# Designing a minibinder for a Bifidobacterium longum XRE-family regulator

The target is an XRE-family helix-turn-helix DNA-binding transcriptional regulator from Bifidobacterium longum.

Target sequence: MEDGNVKATLDMLAGLGLDVRVMRETPFLAVVENPAIPSRRVAVAVPDGDGPARAAMFETDPRTGRNRPHGDSAAVPRDDPWPTVAGMCRTWLAGLGALGDAAGLTRAELARRTGVAATRISEYARPRPGRADPANMTLRTARALARALGVTIDALYDTMAMRIPENGPTARQAGTSDPARRA

Starting binder: MSLIFDLEALAYFLVMSDKSPAERRRLIEEIIEHYRIAQEPSYPKEFREEAQRLLEEIERDGDPDRQEKKAIDFFERLIDYLLEEESASS

Backbone model:
Amino acid sequence: MEDGNVKATLDMLAGLGLDVRVMRETPFLAVVENPAIPSRRVAVAVPDGDGPARAAMFETDPRTGRNRPHGDSAAVPRDDPWPTVAGMCRTWLAGLGALGDAAGLTRAELARRTGVAATRISEYARPRPGRADPANMTLRTARALARALGVTIDALYDTMAMRIPENGPTARQAGTSDPARRA
Amino acid sequence: MSLIFDLEALAYFLVMSDKSPAERRRLIEEIIEHYRIAQEPSYPKEFREEAQRLLEEIERDGDPDRQEKKAIDFFERLIDYLLEEESASS
Repeated sequence: MEDGNVKATLDMLAGLGLDVRVMRETPFLAVVENPAIPSRRVAVAVPDGDGPARAAMFETDPRTGRNRPHGDSAAVPRDDPWPTVAGMCRTWLAGLGALGDAAGLTRAELARRTGVAATRISEYARPRPGRADPANMTLRTARALARALGVTIDALYDTMAMRIPENGPTARQAGTSDPARRA
Repeated sequence: MSLIFDLEALAYFLVMSDKSPAERRRLIEEIIEHYRIAQEPSYPKEFREEAQRLLEEIERDGDPDRQEKKAIDFFERLIDYLLEEESASS
């Protein structure tokens, strides 16, 4: 079984700024992390045979250091892994929402601590093309959010600016220019 | 550290029953061999010897459900040991 689409998915996630490590032996475990959210991981287990891979979101208990699954695992079609794996990463490892949840703060609590309007926080938590661009935050706003979330301004920005697209790397030979491809 | 997470994640995925008995045994072998659990000198002798016995039982092609349960119980005890060591080294 060729796992090129799984590898391409993981390579694209790494190119977007997530930390990816892979056990080189087959079958294996791939682990996707964001250093700004050290309590959270997405893991993908790839079987030897022709069956689907599986993925799950995990959370570290800070008291014990133990890791527990968050929600159910999902089957990952090895010929189209992006929707499942990237979808988990988008929810679990990216955006202001993931940072707030990992810090144990509701959006209302984050607004109260920072003085940032709750509607503005909601916009940052669900960015759209051309809206709520983190690069346009004032330094005052970035500093307030970073302090409330317990992260650096760089980690805040990198996580808020991370855009994990809906479509993955399977678009080939259709006239696509993929900037992640090597020269 | 990454070893603790990797053991927990692999044990979790091992419990998922969508894998064949052969795949489950191979995953257990891969974990023990990849992390060199039977050969790591910093681990207590009893953990190293138990890892080796698990590998030997898998080769005898015994009951895969029993082998899986033994492996998961072993991984849980190894994780507890490693977390205690991290705590003590602070």

All structures and outcomes here are predictions from a structural model, unverified by experiment.

## Trial 1

Problem: Do the binder mutations Glu8 to Arg, Leu27 to Phe and Tyr35 to Phe undermine the starting design's predicted binding?

Solution: Yes, severely, and no reliable pose emerges. Glu8, in helix 1, had paired with target Arg66 and hydrogen-bonded to target Asn67, so arginine plausibly brings charge repulsion. The helix 2 mutations may also contribute. The starting design remains the current lead.

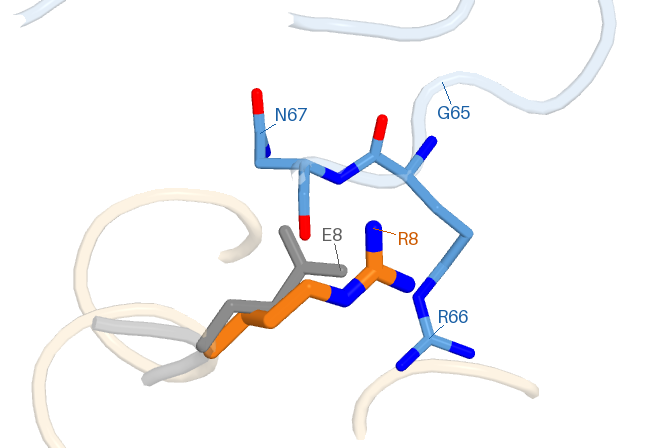
Glu8 to Arg, overlaid on the earlier pose near target Arg66 and Asn67, with the old side chain gray, the new one orange and target residues blue. Each close-up shows one of several predicted models, with close polar atoms joined by dashes; the description keeps to bonds found in a majority of the models.

## Trial 2

Problem: Judge the variant with Ser2 to Ala, Asp18 to Glu and Arg26 to Leu: does predicted binding drop?

Solution: Yes, it drops. Loop position 18 loses its salt bridge to target Arg54, and position 26, in helix 2, loses its bridge to target Asp48. Position 2 only grazes the target either way. The lost charge pairs may share the blame, and the lead stands.

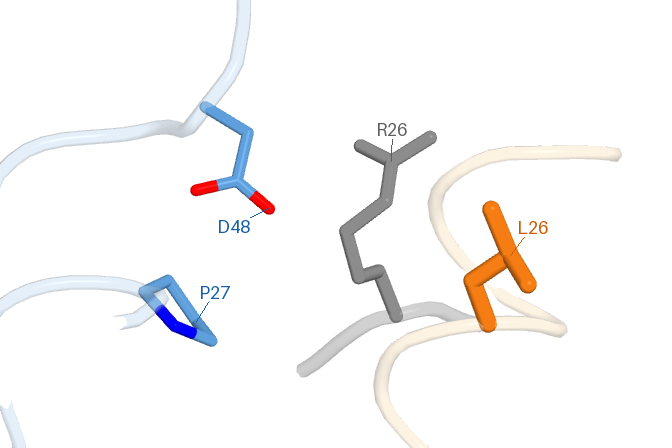
Arg26 to Leu, with target Pro27 and Asp48.

## Trial 3

Problem: With Glu8 to Asp and Arg26 to Asn, is the binder predicted to hold onto the target as well as before?

Solution: Yes, and even better. The shorter Asp8 keeps the negative charge, the bridge to target Arg66 and the hydrogen bonds to target Asn67. Asn26 gives up the bridge to target Asp48, which is evidently dispensable. The contacts do not explain the gain, but both mutations enter the current lead.

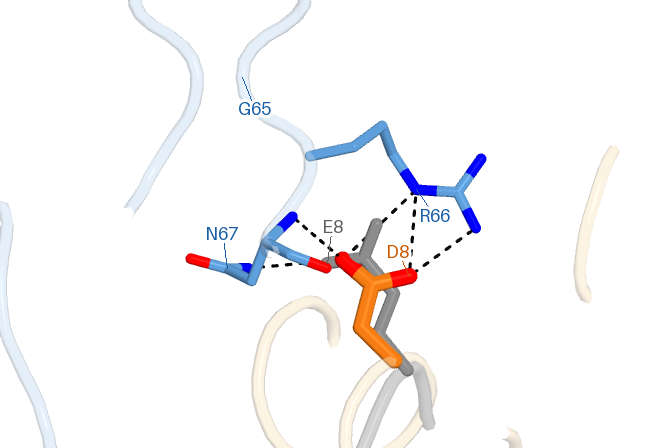
Glu8 to Asp, with target Gly65, Arg66 and Asn67.

## Trial 4

Problem: Are Ser2 to Pro and Glu23 to Gln deleterious to predicted binding?

Solution: Yes, strongly. Position 2 still just brushes target Arg21, and position 23, in helix 2, has no stable contact before or after. Binder Tyr35 loses touch with target Met23, but that hardly explains so large a fall. Neither mutation is kept.

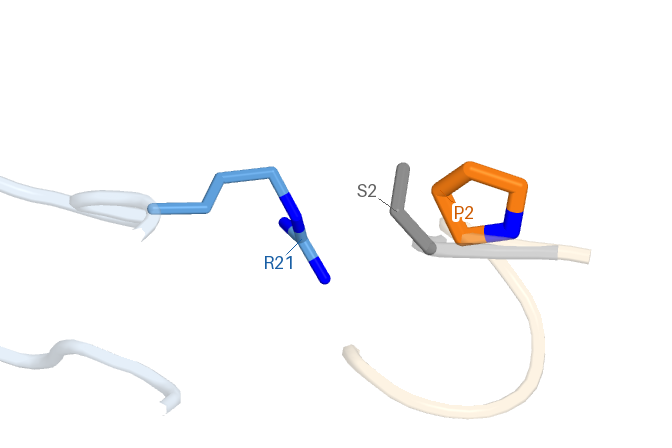
Ser2 to Pro, with target Arg21.

## Trial 5

Problem: Do Ala9 to His, Lys19 to Phe and Glu23 to Gln make predicted binding tighter or looser than the current lead's?

Solution: Looser, although all three gain contacts. In helix 1, His9 hydrogen-bonds to target Arg41. Phe19, in the loop, meets target Pro27 and Pro47, and Gln23 bonds to target Asp48. However, the pose shifts and binder Phe5 leaves target Ala43, Phe58 and Asn67, perhaps crowded out by histidine. The lead is unchanged.

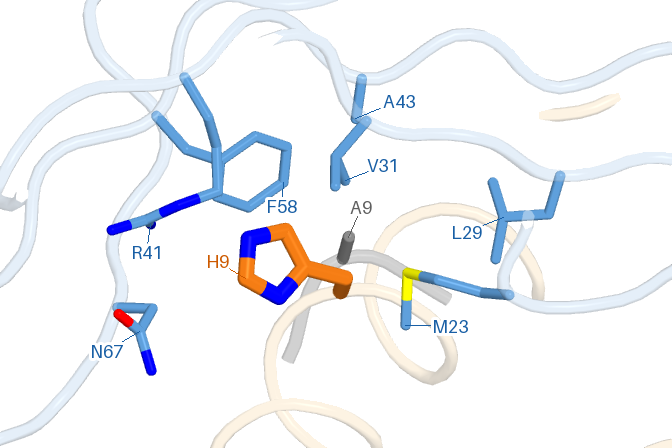
Ala9 to His, with target residues including Arg41, Phe58 and Asn67.

## Trial 6

Problem: Do Phe5 to Asp and Leu27 to Met undermine the current lead's modelled grip?

Solution: Yes, badly. The binder adopts a different pose, with neither residue in steady contact. Phe5 had nestled among target Val31, Arg41, Ala43, Phe58 and Asn67, while Leu27 lay against target Phe28. A small, charged aspartate probably cannot replace a ring on that largely nonpolar patch. Both mutations are dropped.

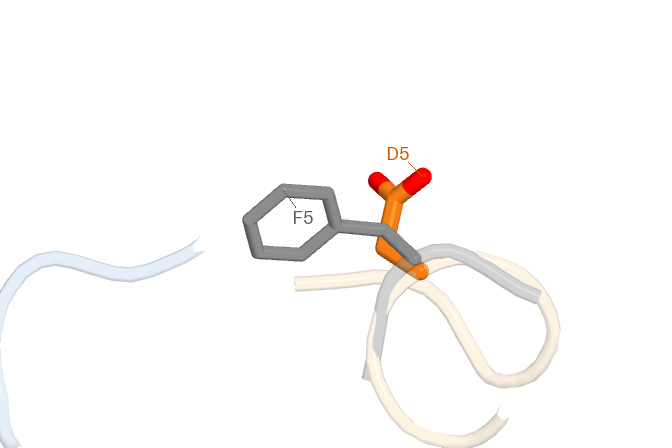
Phe5 to Asp, with the old binder overlaid on the new pose and no target residue near enough to draw.

## Trial 7

Problem: Judge Phe5 to Tyr with Phe13 to Val: does computed binding drop?

Solution: Yes, steeply, leaving no trustworthy pose. Phe13, in helix 1, had covered target Leu29, Ala43, Ala45, Phe58 and the strand from Arg54 to Ala56. Valine is probably too small for that surface, and tyrosine's hydroxyl may fit poorly at position 5. Either could be responsible, and the lead stands.

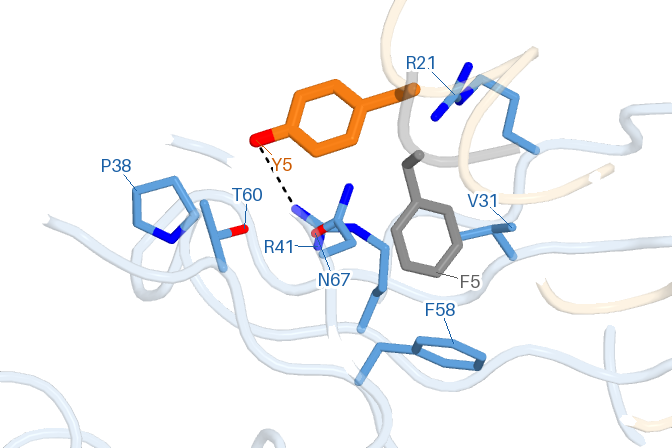
Phe5 to Tyr, with target residues including Val31, Arg41 and Phe58.

## Trial 8

Problem: After Asp8 to Leu and Asp61 to Gly, is the binder expected to hold on as well as before?

Solution: No, far less well, and the model cannot place it reliably. Leucine offers neither a charge for target Arg66 nor side-chain hydrogen bonds for target Asn67. Asp61 had no lasting target contact, though glycine could loosen its loop. Neither is retained.

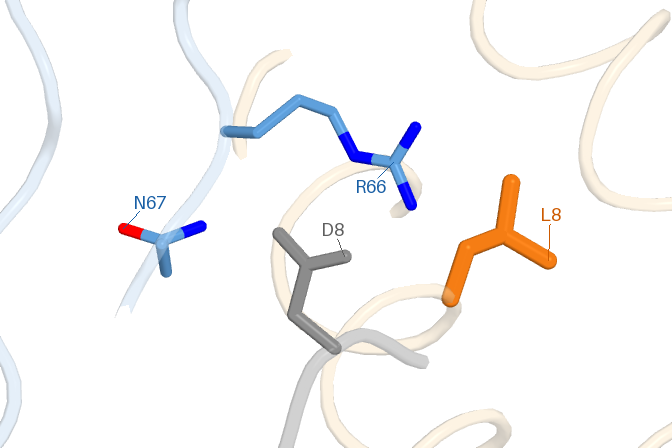
Asp8 to Leu, overlaid on the earlier pose beside target Arg66 and Asn67.

## Trial 9

Problem: Are Lys19 to Phe, Glu30 to Lys and Ile31 to Val deleterious in the prediction?

Solution: No, they are highly advantageous. Where Lys19 had no steady partner, Phe19 rests on target Ala45, Pro47 and Arg54. In helix 2, Lys30 trades glutamate's bridge with target Arg24 for one with target Asp48, and both Lys30 and Val31 lie against target Phe28.

Broader nonpolar contact and a matched charge plausibly act together. Phe19 also appeared in the unsuccessful trial 5, so it guarantees nothing alone. All three join the current lead.

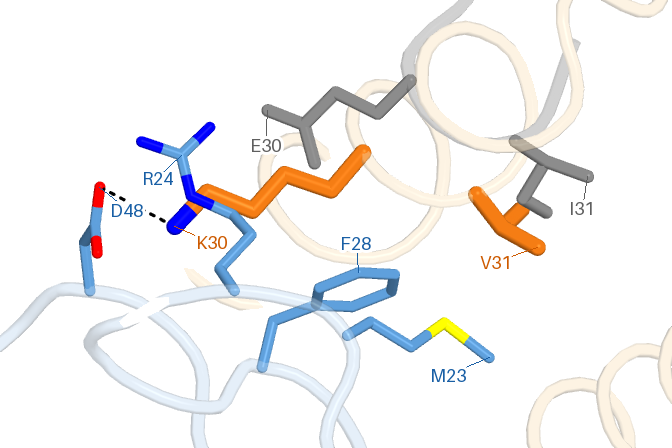
Glu30 to Lys and Ile31 to Val, with target Met23, Arg24, Phe28 and Asp48.

## Trial 10

Problem: With Ser2 to Pro and Phe5 to Asp, is binding predicted to be tighter or looser?

Solution: Looser. Asp5 forms a salt bridge with target Arg41, but sits near the like-charged target Glu33 and abandons target Val31, Ala43 and Phe58. The new bridge apparently cannot repay the lost packing, although Pro2, still skimming target Arg21, may contribute. The lead stays.

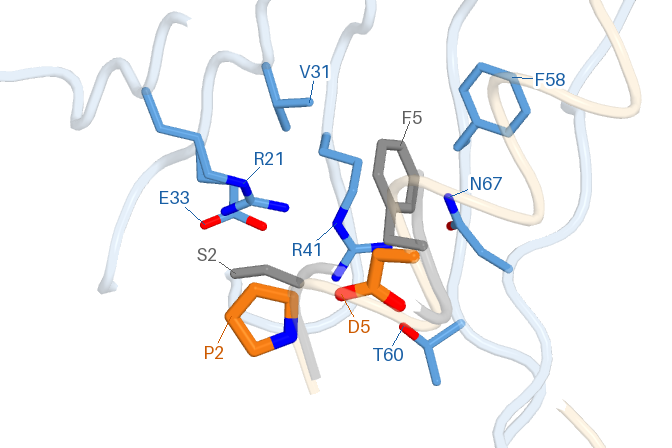
Phe5 to Asp and Ser2 to Pro, with target residues including Arg21, Glu33 and Arg41.

## Trial 11

Problem: Do Ala9 to His, Met16 to Asn and Glu23 to Gln undermine the current lead's predicted binding?

Solution: No, the variant keeps pace. His9 hydrogen-bonds to target Asn67, the backbone of Asn16 (helix 1) to target Ser73, and Gln23 to the target backbone at Asp48 and Asp50. Meanwhile, binder Phe5 loses target Val31, Ala43 and Phe58. Gains and losses may cancel, and the lead is retained.

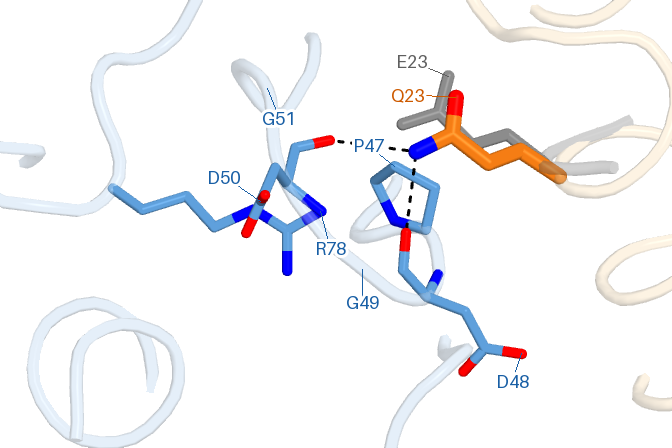
Glu23 to Gln, with the target loop from Pro47 to Gly51.

## Trial 12

Problem: Judge Leu27 to Asn with Val31 to Ala: does modelled binding drop?

Solution: Yes, it drops. Polar Asn27 keeps target Phe28 but loses target Pro47, and little Ala31 touches target Met23 instead of Phe28. Binder Phe19 also leaves target Arg54. This face of helix 2 seems to need nonpolar bulk, and neither mutation is kept.

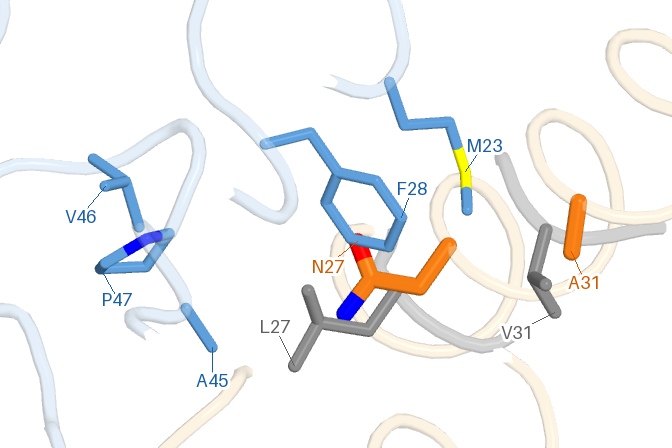
Leu27 to Asn and Val31 to Ala, with target residues including Met23, Phe28 and Pro47.

## Trial 13

Problem: Given Ala9 to Val, Phe19 to Arg and Glu23 to Ala, does the binder hold on as well in the model?

Solution: No, much less well. Arg19 keeps only target Pro47, losing target Ala45 and the like-charged Arg54, while Ala23 lets go of Pro47. Val9 gains target Leu29, but binder Phe13 loses target Ala55 and Phe58. Weakened aromatic packing is a plausible cause. The lead stands.

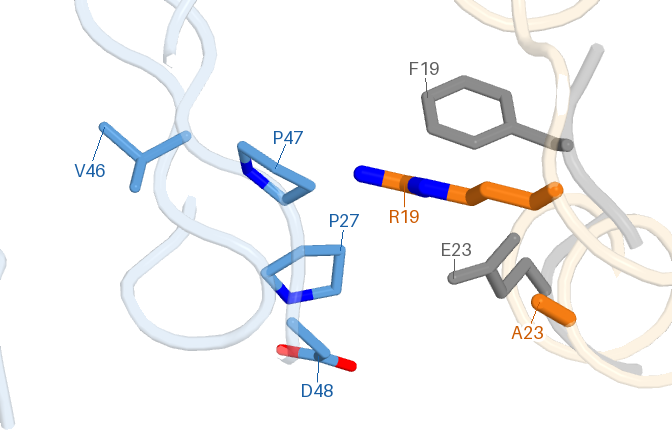
Phe19 to Arg and Glu23 to Ala near target Pro47 and Asp48, with the old binder overlaid on the new pose.

## Trial 14

Problem: Are Asp8 to Asn, Ala9 to Leu and Leu27 to Met predicted to be deleterious?

Solution: Yes, very. Uncharged Asn8 keeps a hydrogen bond to target Asn67 but loses the bridge to target Arg66. Leu9 reaches Asn67, while binder Phe5 loses target Ala43 and Phe58. Met27 exchanges target Pro47 for Ala45. Lost charge and crowding are both suspects, and all three are discarded.

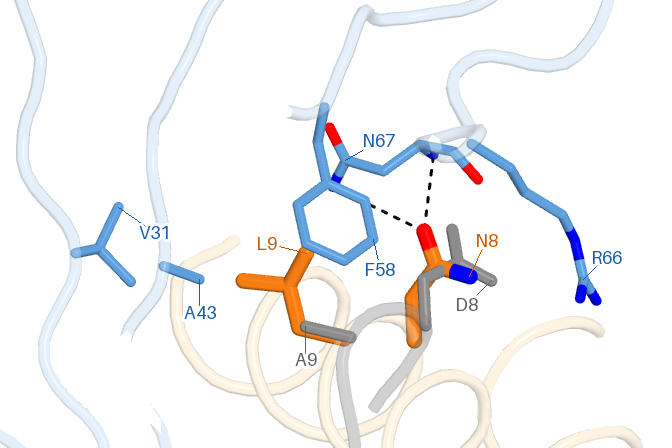
Asp8 to Asn and Ala9 to Leu, with target residues including Phe58, Arg66 and Asn67.

## Trial 15

Problem: Do Ser2 to Phe, Asp6 to Phe and Tyr12 to Phe tighten or loosen predicted binding?

Solution: They loosen it greatly. These helix 1 rings all find contacts, with Phe2 reaching target Glu33. But Phe6 sacrifices the bridge to target Arg21, and Phe12, lacking a hydroxyl, loses the hydrogen bond to target Ser73's backbone. Extra nonpolar surface seems a poor substitute for these polar links. The lead stays.

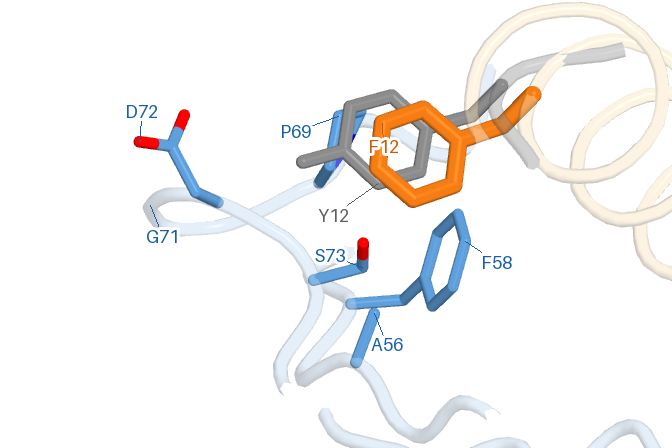
Tyr12 to Phe, with target residues including Phe58, Pro69 and Ser73.

## Trial 16

Problem: Do Leu27 to Met and Glu76 to Asp undermine the current lead's computed binding?

Solution: No, it keeps pace. Met27 remains nonpolar and touches target Pro47, though no longer Phe28. In helix 4, Asp76 preserves the bridge to target Arg66. This tolerance suggests that Met27 was not the main problem in trials 6 and 14. The lead is unchanged.

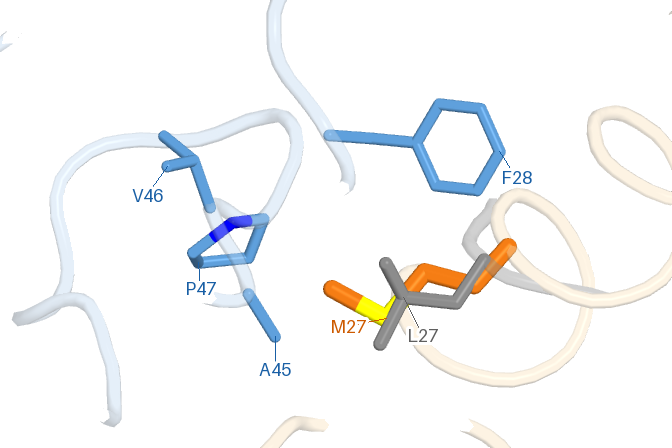
Leu27 to Met, with target Phe28, Ala45, Val46 and Pro47.

## Trial 17

Problem: Judge Ile4 to Val with Glu23 to Pro: does predicted binding drop?

Solution: No, it holds steady. Position 4, in helix 1, skims target Gly65 and Asn67 either way, and Pro23 only brushes target Pro47 and Asp48. Both sites appear peripheral. As in trial 16, binder Asp18 loses its bridge to target Arg54 without evident cost. The lead stays.

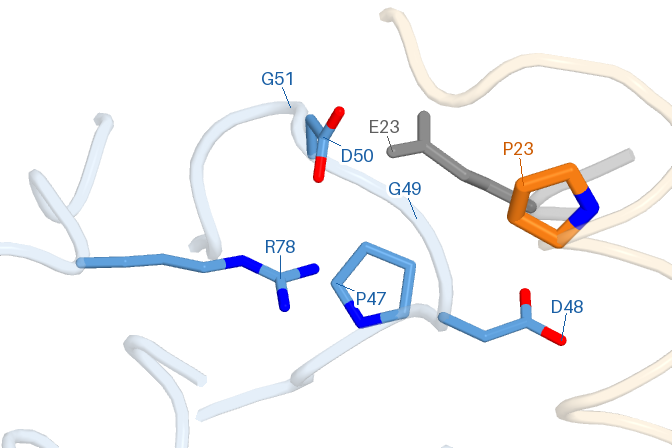
Glu23 to Pro, with the target loop from Pro47 to Gly51.

## What this target wants

The best design comes from trial 9 and is predicted to bind far better than the start. It carries Glu8 to Asp, Lys19 to Phe, Arg26 to Asn, Glu30 to Lys and Ile31 to Val.

Final binder: MSLIFDLDALAYFLVMSDFSPAERRNLIEKVIEHYRIAQEPSYPKEFREEAQRLLEEIERDGDPDRQEKKAIDFFERLIDYLLEEESASS

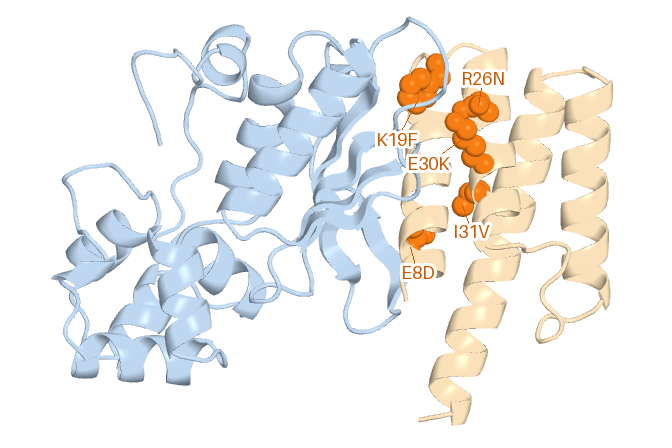
The final complex, with the target pale blue, the binder pale orange and side chains that differ from the start as orange spheres.

The predictions favor an aromatic face on helix 1, with Phe5 and Phe13 on the target's strands around Phe58, and Tyr12 bonding to target Ser73. Alanine is the safest choice at position 9, since larger residues coincide with lost Phe5 or Phe13 contacts, even when tolerated.

They also favor an acid at position 8, facing target Arg66 and Asn67, and Asp6 beside target Arg21. Binder Glu76 and Asp80 pair with Arg66 too. The loop and helix 2 extend the interface: Phe19 covers target Ala45 and Pro47, nonpolar residues at 27 and 31 meet target Phe28, and Lys30 pairs with target Asp48.

The modelled results argue against removing the charge at position 8, giving up the rings at 5, 13 or 19, or adding contacts at the expense of existing ones. Because mutations came in groups, each preference remains an inference.